# Fitting a minibinder to an acidic, aromatic site on a phosphatase

A surface that mixes oily side chains with negative charges poses a chemical dilemma. Burying the oily groups is favorable, but covering a carboxylate or backbone carbonyl strips away water that the binder must replace with a polar partner. The target here, a serine/threonine protein phosphatase or one domain of it, has such a surface: aromatic and aliphatic residues lie among aspartates, glutamates and a glycine-containing turn.

Target sequence: MPPESWIEHRRPGDRERLGWIRPDGDGFVAHDALGREATGTVDWLTAEEALEERGLHWLADLYQLDLPDGTRERVRIVEVTPERVVVKVDDFGAVDVVTASYVLPFPAPDTLRPFEGDASTFEGGLLPA

Starting 63-residue binder: SNMTEKQQTSIVKQILTTNRLDRLDIILKYVSKELAEKGLRKYRPKMSEEFYEIVKKAIREVQ

Structure prediction before any mutation:
């Protein structure tokens, strides 16, 4: 759950939640839809504009998740709420493959990061889990 | 809310001096009536007449 001091920020037109803005020192810090810091300490309108510019499309990107046993999974985000983030191991488009899901805390832990691998090695998107 | 007086003053300054009517609700929700009224007087020269009258009415109606 986000702290009560975090002020929810929604896109004016469709009211989609873009993230939160929290007080910090003499200014504010924007937190994105995963609850992670999107800015340093900035003024209020700058924090709002940063969240509006980022939007939400990046949630559909590919991610990597570091697991406690030292392995790393290639995942996609399938749910984001103020209570949790759920990711699913990428199935590479394979419709008959059931892949694992992981329930992560909110804010998302730093073990969840944008995927940095070479996407060209997955031409066709069909690699075994 | 957890905002300091300095943070509240910064919000009021930014919203009033830029005439952001679409952000008036932030002032009404998170800024004390006293600080909002001080800002209204201080930043009046930067506010259009229409914006000023709307904000003044809204702040006055806060208990």
């Amino acid at each position: 759950m986000p702290p009560e001091s975090w002020i929810e920020h929604r896109r004016p037109g469709d009211r989609e939640r873009l993230g939160w803005i929290r007080p910090d020192g003499d200014g504010f810090v924007a937190h994105d839809a995963l609850g992670r810091e999107a800015t340093g300490t900035v003024d209020w309108l700058t924090a709002e504009e940063a969240l509006e510019e980022r939007g939400l499309h990046w949630l559909a990107d590919l991610y990597q998740l570091d697991l406690p046993d030292g392995t790393r999974e290639r995942v996609r985000i399938v749910e984001v709420t103020p209570e949790r983030v759920v990711v699913k191991v990428d199935d590479f488009g394979a419709v008959d493959v059931v892949t694992a899901s992981y329930v992560l805390p909110f804010p998302a832990p730093d073990t969840l990061r944008p995927f940095e691998g070479d996407a060209s090695t997955f031409e066709g998107g069909l690699l075994p889990a | 809310s957890n905002m300091t007086e300095k943070q509240q003053t910064s919000i009021v300054k930014q919203i009033l001096t830029t005439n952001r009517l679409d952000r008036l609700d932030i002032i009404l929700k998170y800024v004390s009536k006293e600080l909002a009224e001080k800002g209204l007087r201080k930043y009046r020269p930067k506010m259009s007449e229409e914006f000023y009258e709307i904000v003044k009415k809204a702040i006055r109606e806060v208990q």

All structures are predicted, and every verdict on binding comes from scoring those models, with nothing measured. Each mutant is built on the running best and compared with it. That role first falls to the starting design, which the models cannot place on the target with confidence. Changes always refer to the binder.

## Binder helix 1 and its neighbors

The first mutant, Q7->K + Q14->N, adds a positive charge to helix 1 and shortens an amide two turns along. Neither glutamine has a known partner. The mutant ranks worse, and its placement is too uncertain to show why.

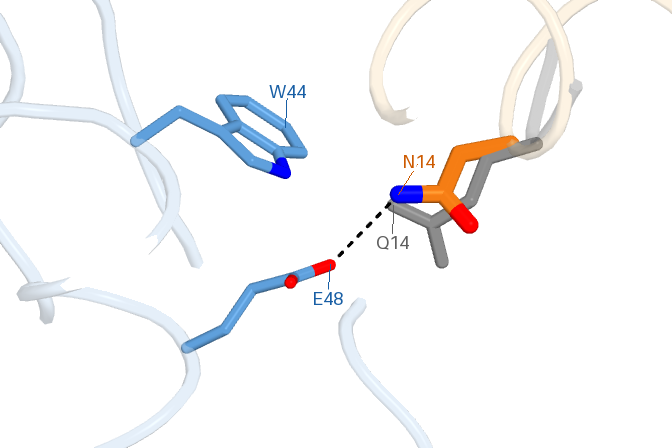
Q14->N near target W44 and E48, with the old binder laid onto the new pose; in the close-ups the old side chain is gray, the new one orange and target residues blue. Dashes in these pictures mark polar contacts in a single prediction; a bond that most other predictions lack is treated as absent in the text.

Y30->N trades an aromatic ring in helix 2, also without assignable contacts, for a small amide. Predicted affinity decreases. No reliable pose emerges, so the ring could matter either to the interface or to the binder's own fold.

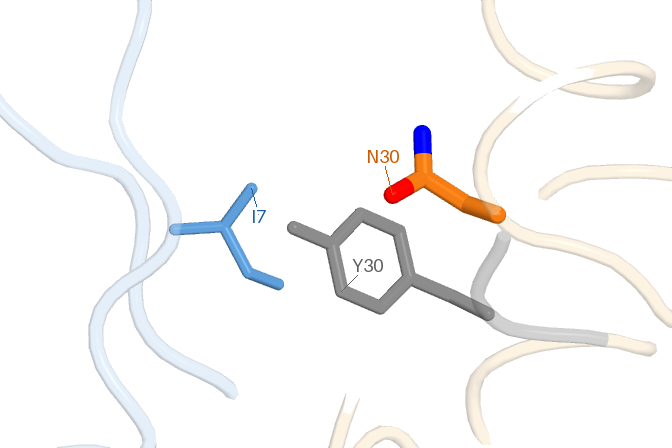
Y30->N beside target I7.

Q7->F + I11->M puts large hydrophobic groups on successive turns of helix 1, where contacts are still undefined. This mutant is expected to be a weaker binder. The added oily surface does not settle it onto the target.

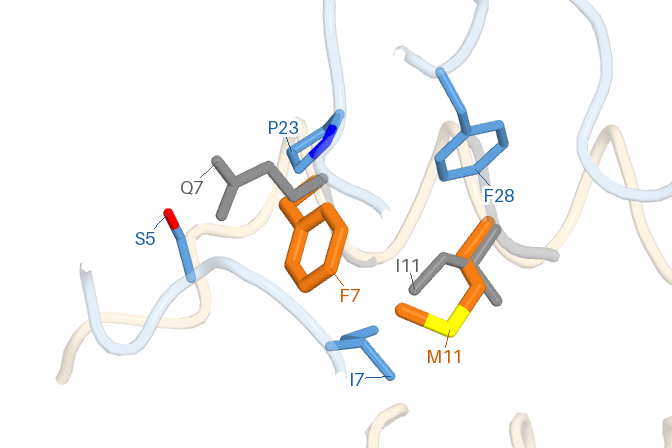
Q7->F + I11->M near target I7, P23 and F28, with the old binder laid onto the new pose.

K6->Y + Q7->M replaces adjacent polar residues in helix 1, neither with an established partner. The pair ranks worse, again without a trustworthy pose to explain it.

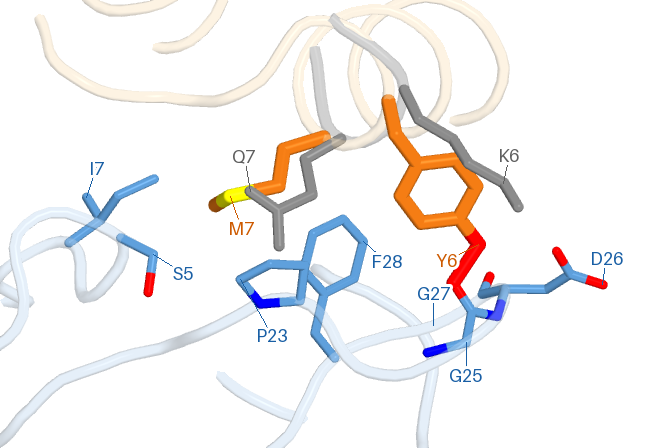
K6->Y + Q7->M near target P23, D26 and F28, with the old binder laid onto the new pose.

R20->K + R23->K alters the loop after helix 1, whose contacts are likewise unknown. Predicted affinity is about the same. Lysine preserves the positive charge, and the binder's position remains unresolved.

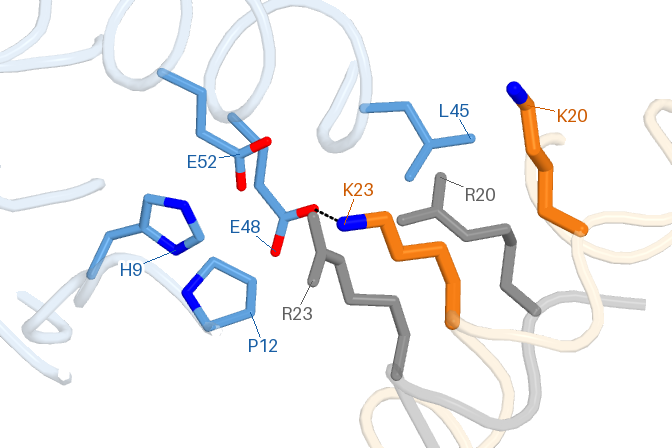
R20->K + R23->K near target H9, E48 and E52.

I11->F turns a branched helix 1 residue, still with no defined partner, into an aromatic one. The ranking holds roughly steady and the pose stays uncertain. The starting design remains the running best.

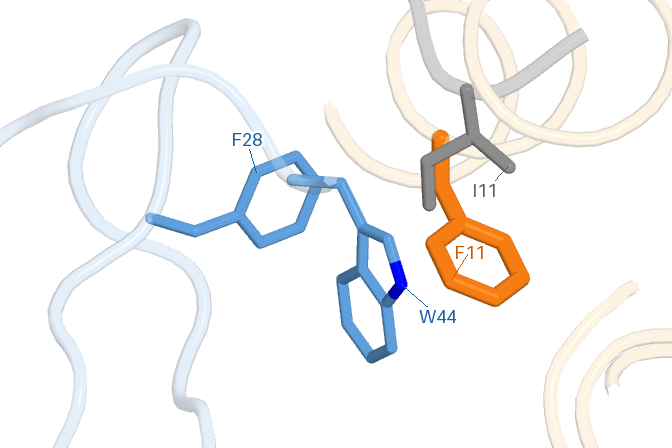
I11->F near target F28 and W44.

Q7->N + P45->G shortens the amide in helix 1 and removes a proline from helix 3; neither old residue has reliable contacts. Predicted affinity increases greatly, and this mutant becomes the running best. A confident pose appears, with binder N7 hydrogen bonding to the backbone of target G25 and resting against target F28. Binder G45 makes no lasting contact. Asparagine plausibly anchors the helix to the target's turn, but glycine could help through the fold, so the credit belongs to the pair.

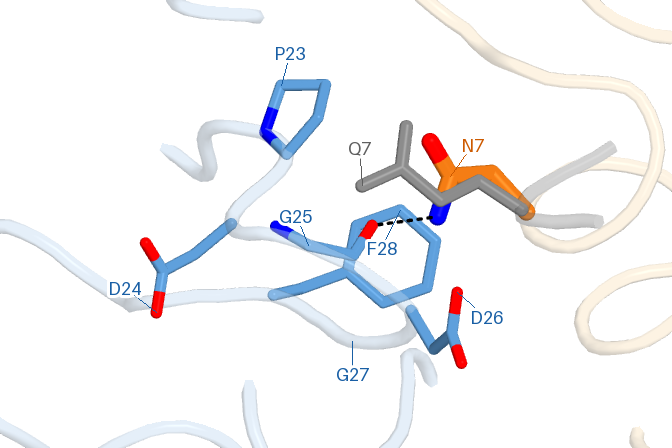
Q7->N beside target G25, D26 and F28.

N7->Q + Q14->R lengthens the residue that meets target G25 and F28, and also replaces binder Q14. That glutamine lies against target D43 and L45, hydrogen bonding to D43 and to the backbone of W44 and L45. The mutant ranks far worse and loses its defined pose. Both changes disturb polar contacts, and this comparison cannot separate them.

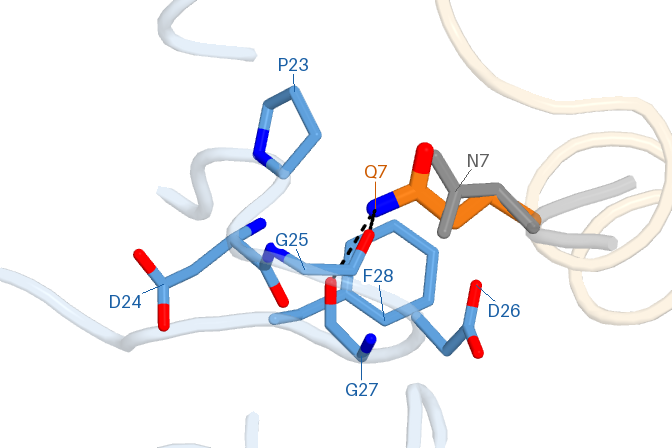
N7->Q beside target G25, D26 and F28.

N7->D + I11->T alters the same asparagine along with the isoleucine that sits against target F28 and W44. Predicted affinity decreases sharply, and the binder can no longer be placed. Aspartate cannot donate a hydrogen bond to a backbone carbonyl and brings negative charge near target D26, while threonine offers the rings less hydrophobic surface. Either could account for the loss.

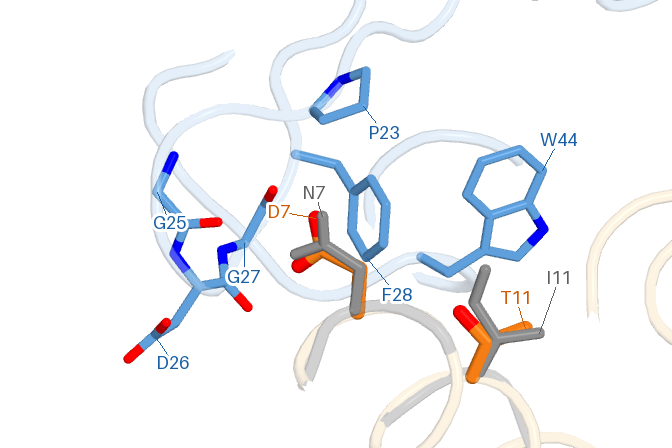
N7->D + I11->T near target G25, F28 and W44, with the mutant laid onto the earlier pose.

## Around target W44 and L45

T18->R changes a residue late in helix 1 that only grazes target L45. The result is expected to be a weaker binder. Arginine makes fuller contact with L45, so the contacts do not explain the decline. It gains no salt bridge, which may leave its charge unrewarded.

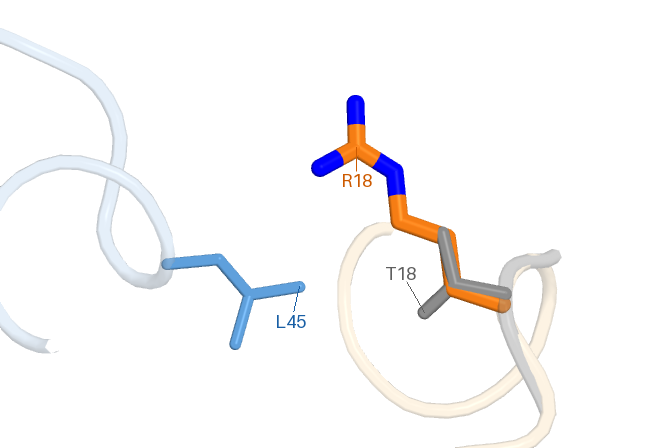
T18->R beside target L45.

Q14->R + I26->V replaces the glutamine bonded to target D43 and the W44 and L45 backbone, and trims a helix 2 residue that touches target W44. This mutant ranks better and takes over as the running best. The pose shifts: binder R14 lies along target W44 and L45 and forms a salt bridge with E48, while binder V26 meets target I7.

Elsewhere, binder M3 moves from target W44 to P23, binder T4 hydrogen bonds to target D26, and binder N7 reaches the D26 backbone. Salt bridges from binder K6 to target D26 and from binder R20 to target E49 disappear. The gain probably reflects the whole rearrangement. Since R14 is accommodated here, the earlier failure of N7->Q + Q14->R cannot mean that arginine never fits.

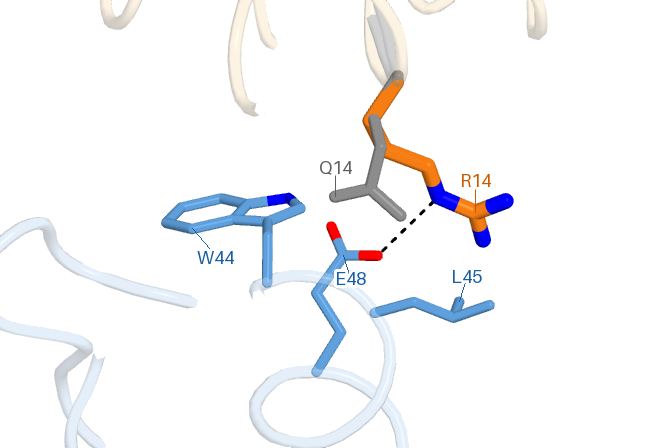
Q14->R near target W44, L45 and E48, with the old binder laid onto the new pose.

D22->H + Y30->W changes a loop aspartate that pairs with target R15, and a helix 2 tyrosine that touches target I7 and hydrogen bonds to the E4 backbone. Predicted affinity decreases steeply. Binder H22 now contacts target P12, and W30 contacts target S5 and I7, but both original polar links are gone. Binder K29 also loses its salt bridge to target E4, although R20 gains one to target E48. The new packing seems a poor exchange for the lost polar contacts.

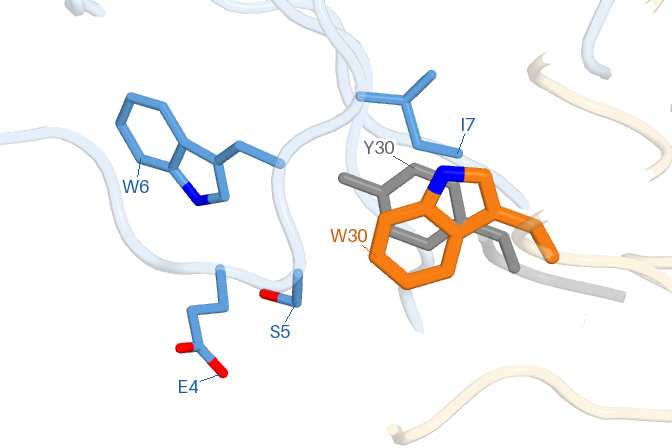
Y30->W near target E4, S5 and I7.

I11->F + R14->Y introduces rings where isoleucine meets target F28 and W44, and where arginine meets target W44, L45 and E48. The mutant ranks far worse, with no dependable pose. Rings on successive turns may crowd target W44, and the E48 salt bridge becomes impossible. The earlier neutral result for I11->F offers little reassurance, because that binder had no settled interface to disrupt.

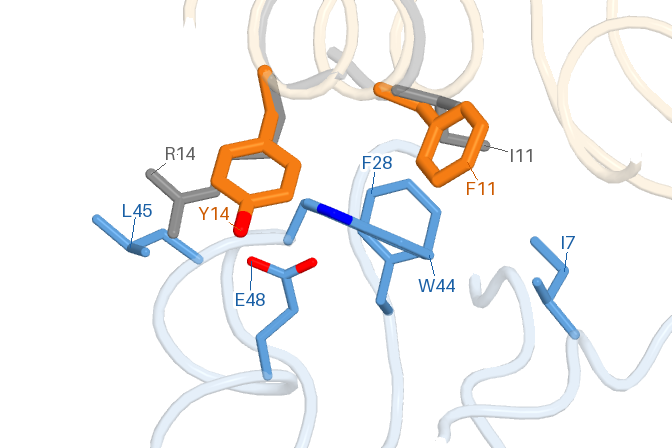
I11->F + R14->Y near target F28, W44 and E48, with the mutant laid onto the earlier pose.

## From the D26 turn to the W44 helix

N7->Q, on its own, adds a methylene to the residue that hydrogen bonds to the backbone of target G25, D26 and G27 and touches F28. Predicted affinity decreases. Glutamine keeps the G25 and G27 bonds and contacts target P23, D26 and F28, but misses the D26 backbone. Binder T4 and K6 also lose target D26, and binder S10 loses target F28. The longer amide probably holds the helix slightly away from the turn. This single change supports a preference for asparagine at position 7.

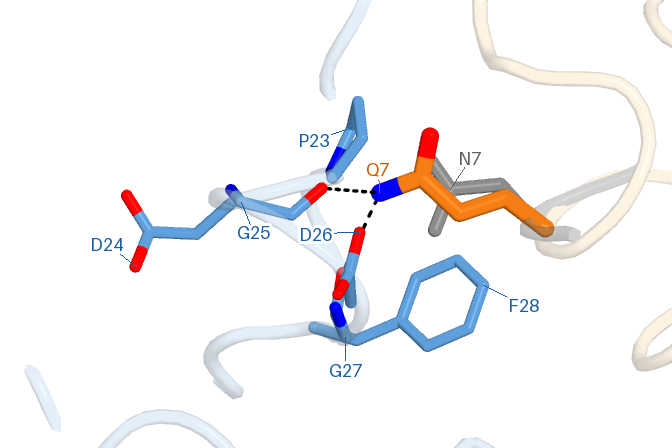
N7->Q beside target G25, D26, G27 and F28.

R14->W + R23->Y replaces arginines that each form a salt bridge with target E48, with R14 also touching W44 and L45. The mutant ranks about level, so the running best stays. Binder W14 contacts target H9, W44 and E48. Binder Y23 rests on and hydrogen bonds to target H9, and both it and binder R20 bond to the target R10 backbone. These contacts may offset the lost charge pairs, and they show that a bulky residue can fit at position 14.

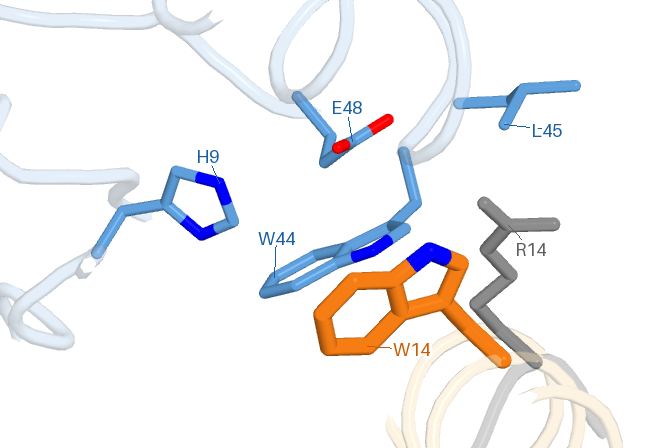
R14->W near target H9, W44 and E48.

M3->I + I11->T changes the methionine near the binder's N-terminus, which touches target I7 and P23, and the isoleucine against target F28 and W44. This is expected to be a far weaker binder, and its pose is no longer reliable. Both mutants containing T11 lose their placement, suggesting that the aromatic patch needs a more hydrophobic partner. Each carries another change, however, so threonine is not isolated as the cause.

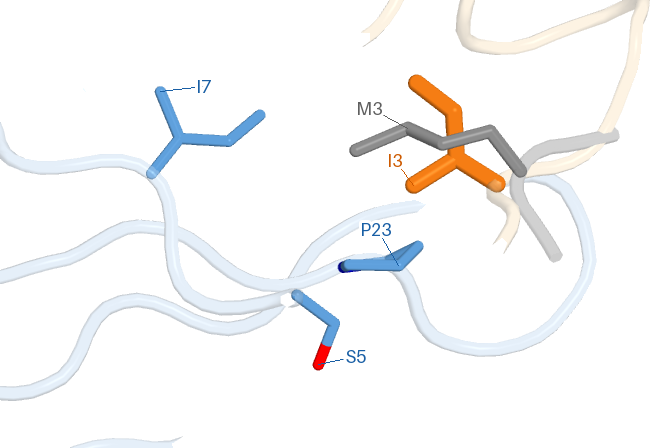
M3->I near target S5, I7 and P23, with the mutant laid onto the earlier pose.

R14->A cuts back to a methyl group the side chain that lies on target W44 and L45 and pairs with E48. It ranks far better and becomes the running best. Alanine still touches W44 and L45. Binder S10 leaves target F28 and hydrogen bonds to the W44 backbone, while binder M3 gains target F28 and N7 packs against target D26. Binder R20 and V26 lose contact with target P12 and I7, respectively.

Alanine favors helices and has no flexible side chain to immobilize, and it may let helix 1 sit closer. Larger residues can be accommodated here, but this arrangement appears to be worth more than arginine's exposed salt bridge.

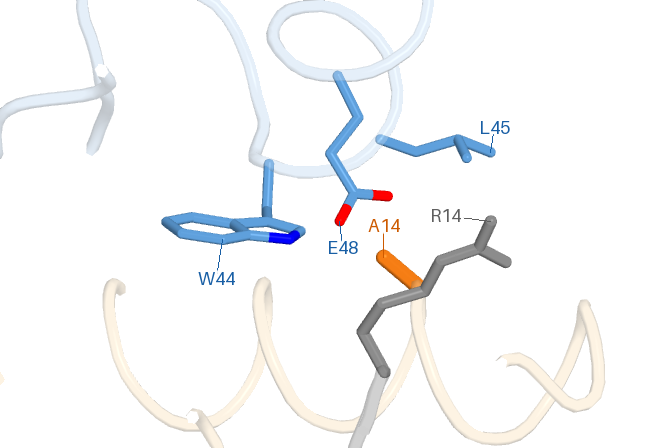
R14->A beside target W44, L45 and E48.

S10->A removes the helix 1 hydroxyl that bonds to the target W44 backbone. Predicted affinity decreases. Alanine settles against target F28 instead. Binder R23 gains a salt bridge with target E52 and V26 regains target I7, but binder M3 loses target F28, and T4 and N7 lose their hydrogen bonds to target D26. The hydroxyl likely helps position the whole start of the helix.

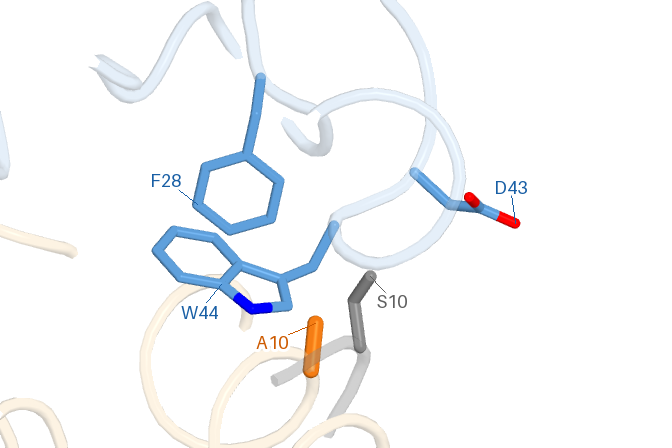
S10->A near target F28, D43 and W44.

T4->L + V26->S replaces a threonine that hydrogen bonds to target D26 and a valine that touches target W44. The mutant ranks worse, and the pose shifts. Binder L4 finds no steady partner, while S26 keeps touching target W44 and hydrogen bonds to it and to E48. Binder S10 picks up target F28 and the D26 backbone, and N7 reaches target P23. However, N7 loses its D26 backbone bond, K6 its packing against D26, and M3 its contact with F28. The new contacts apparently fail to repay these losses, though either change could be responsible.

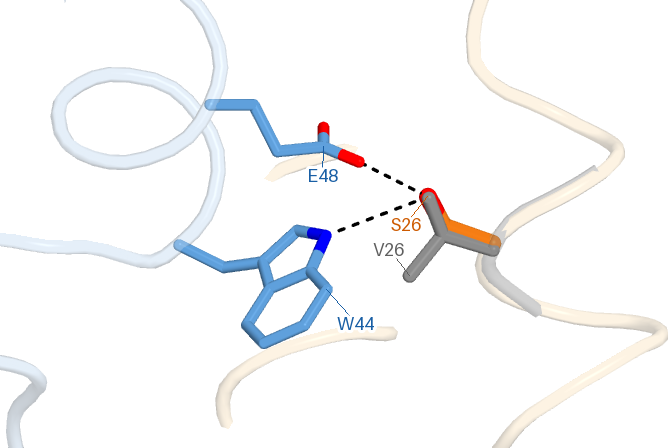
V26->S near target W44 and E48, with the old binder laid onto the new pose.

## What this target wants

The best design overall is the one produced by R14->A. It carries Q7->N + Q14->A + I26->V + P45->G relative to the start, ranks far better, and has a confidently predicted interface.

Final binder: SNMTEKNQTSIVKAILTTNRLDRLDVILKYVSKELAEKGLRKYRGKMSEEFYEIVKKAIREVQ

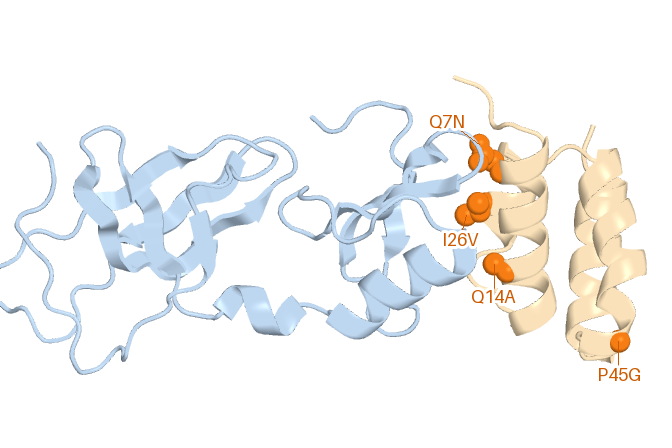
The final complex, with the target pale blue, the binder pale orange and side chains that differ from the start as orange spheres.

The predictions favor a closely seated helix 1 held by short polar side chains. Binder position 7 suits asparagine, whose amide meets the backbone of target G25, D26 and G27. Position 10 suits serine, bonded to the target W44 backbone, and position 14 does best with alanine against target W44 and L45.

The favored design also covers the target's oily patch with moderately sized hydrophobic groups: binder I11 on F28 and W44, M3 on I7 and F28, V26 on W44, and Y30 on I7. Around them, binder T4 and K6 engage target D26, binder R20 pairs with target E48 and E52, and binder R23 hydrogen bonds to target H9. These roles rest mainly on modelled contacts and combined changes, so they are less firmly established.

The predictions argue against lengthening binder N7, removing the S10 hydroxyl or placing arginine at position 18. They also disfavor the tested combinations with an acid at 7, threonine at 11, rings at both 11 and 14, or replacements of both D22 and Y30. An extra charge pair or a larger side chain is no guarantee of higher predicted affinity here, and the models favor keeping the hydrogen bonds to the target's backbone intact.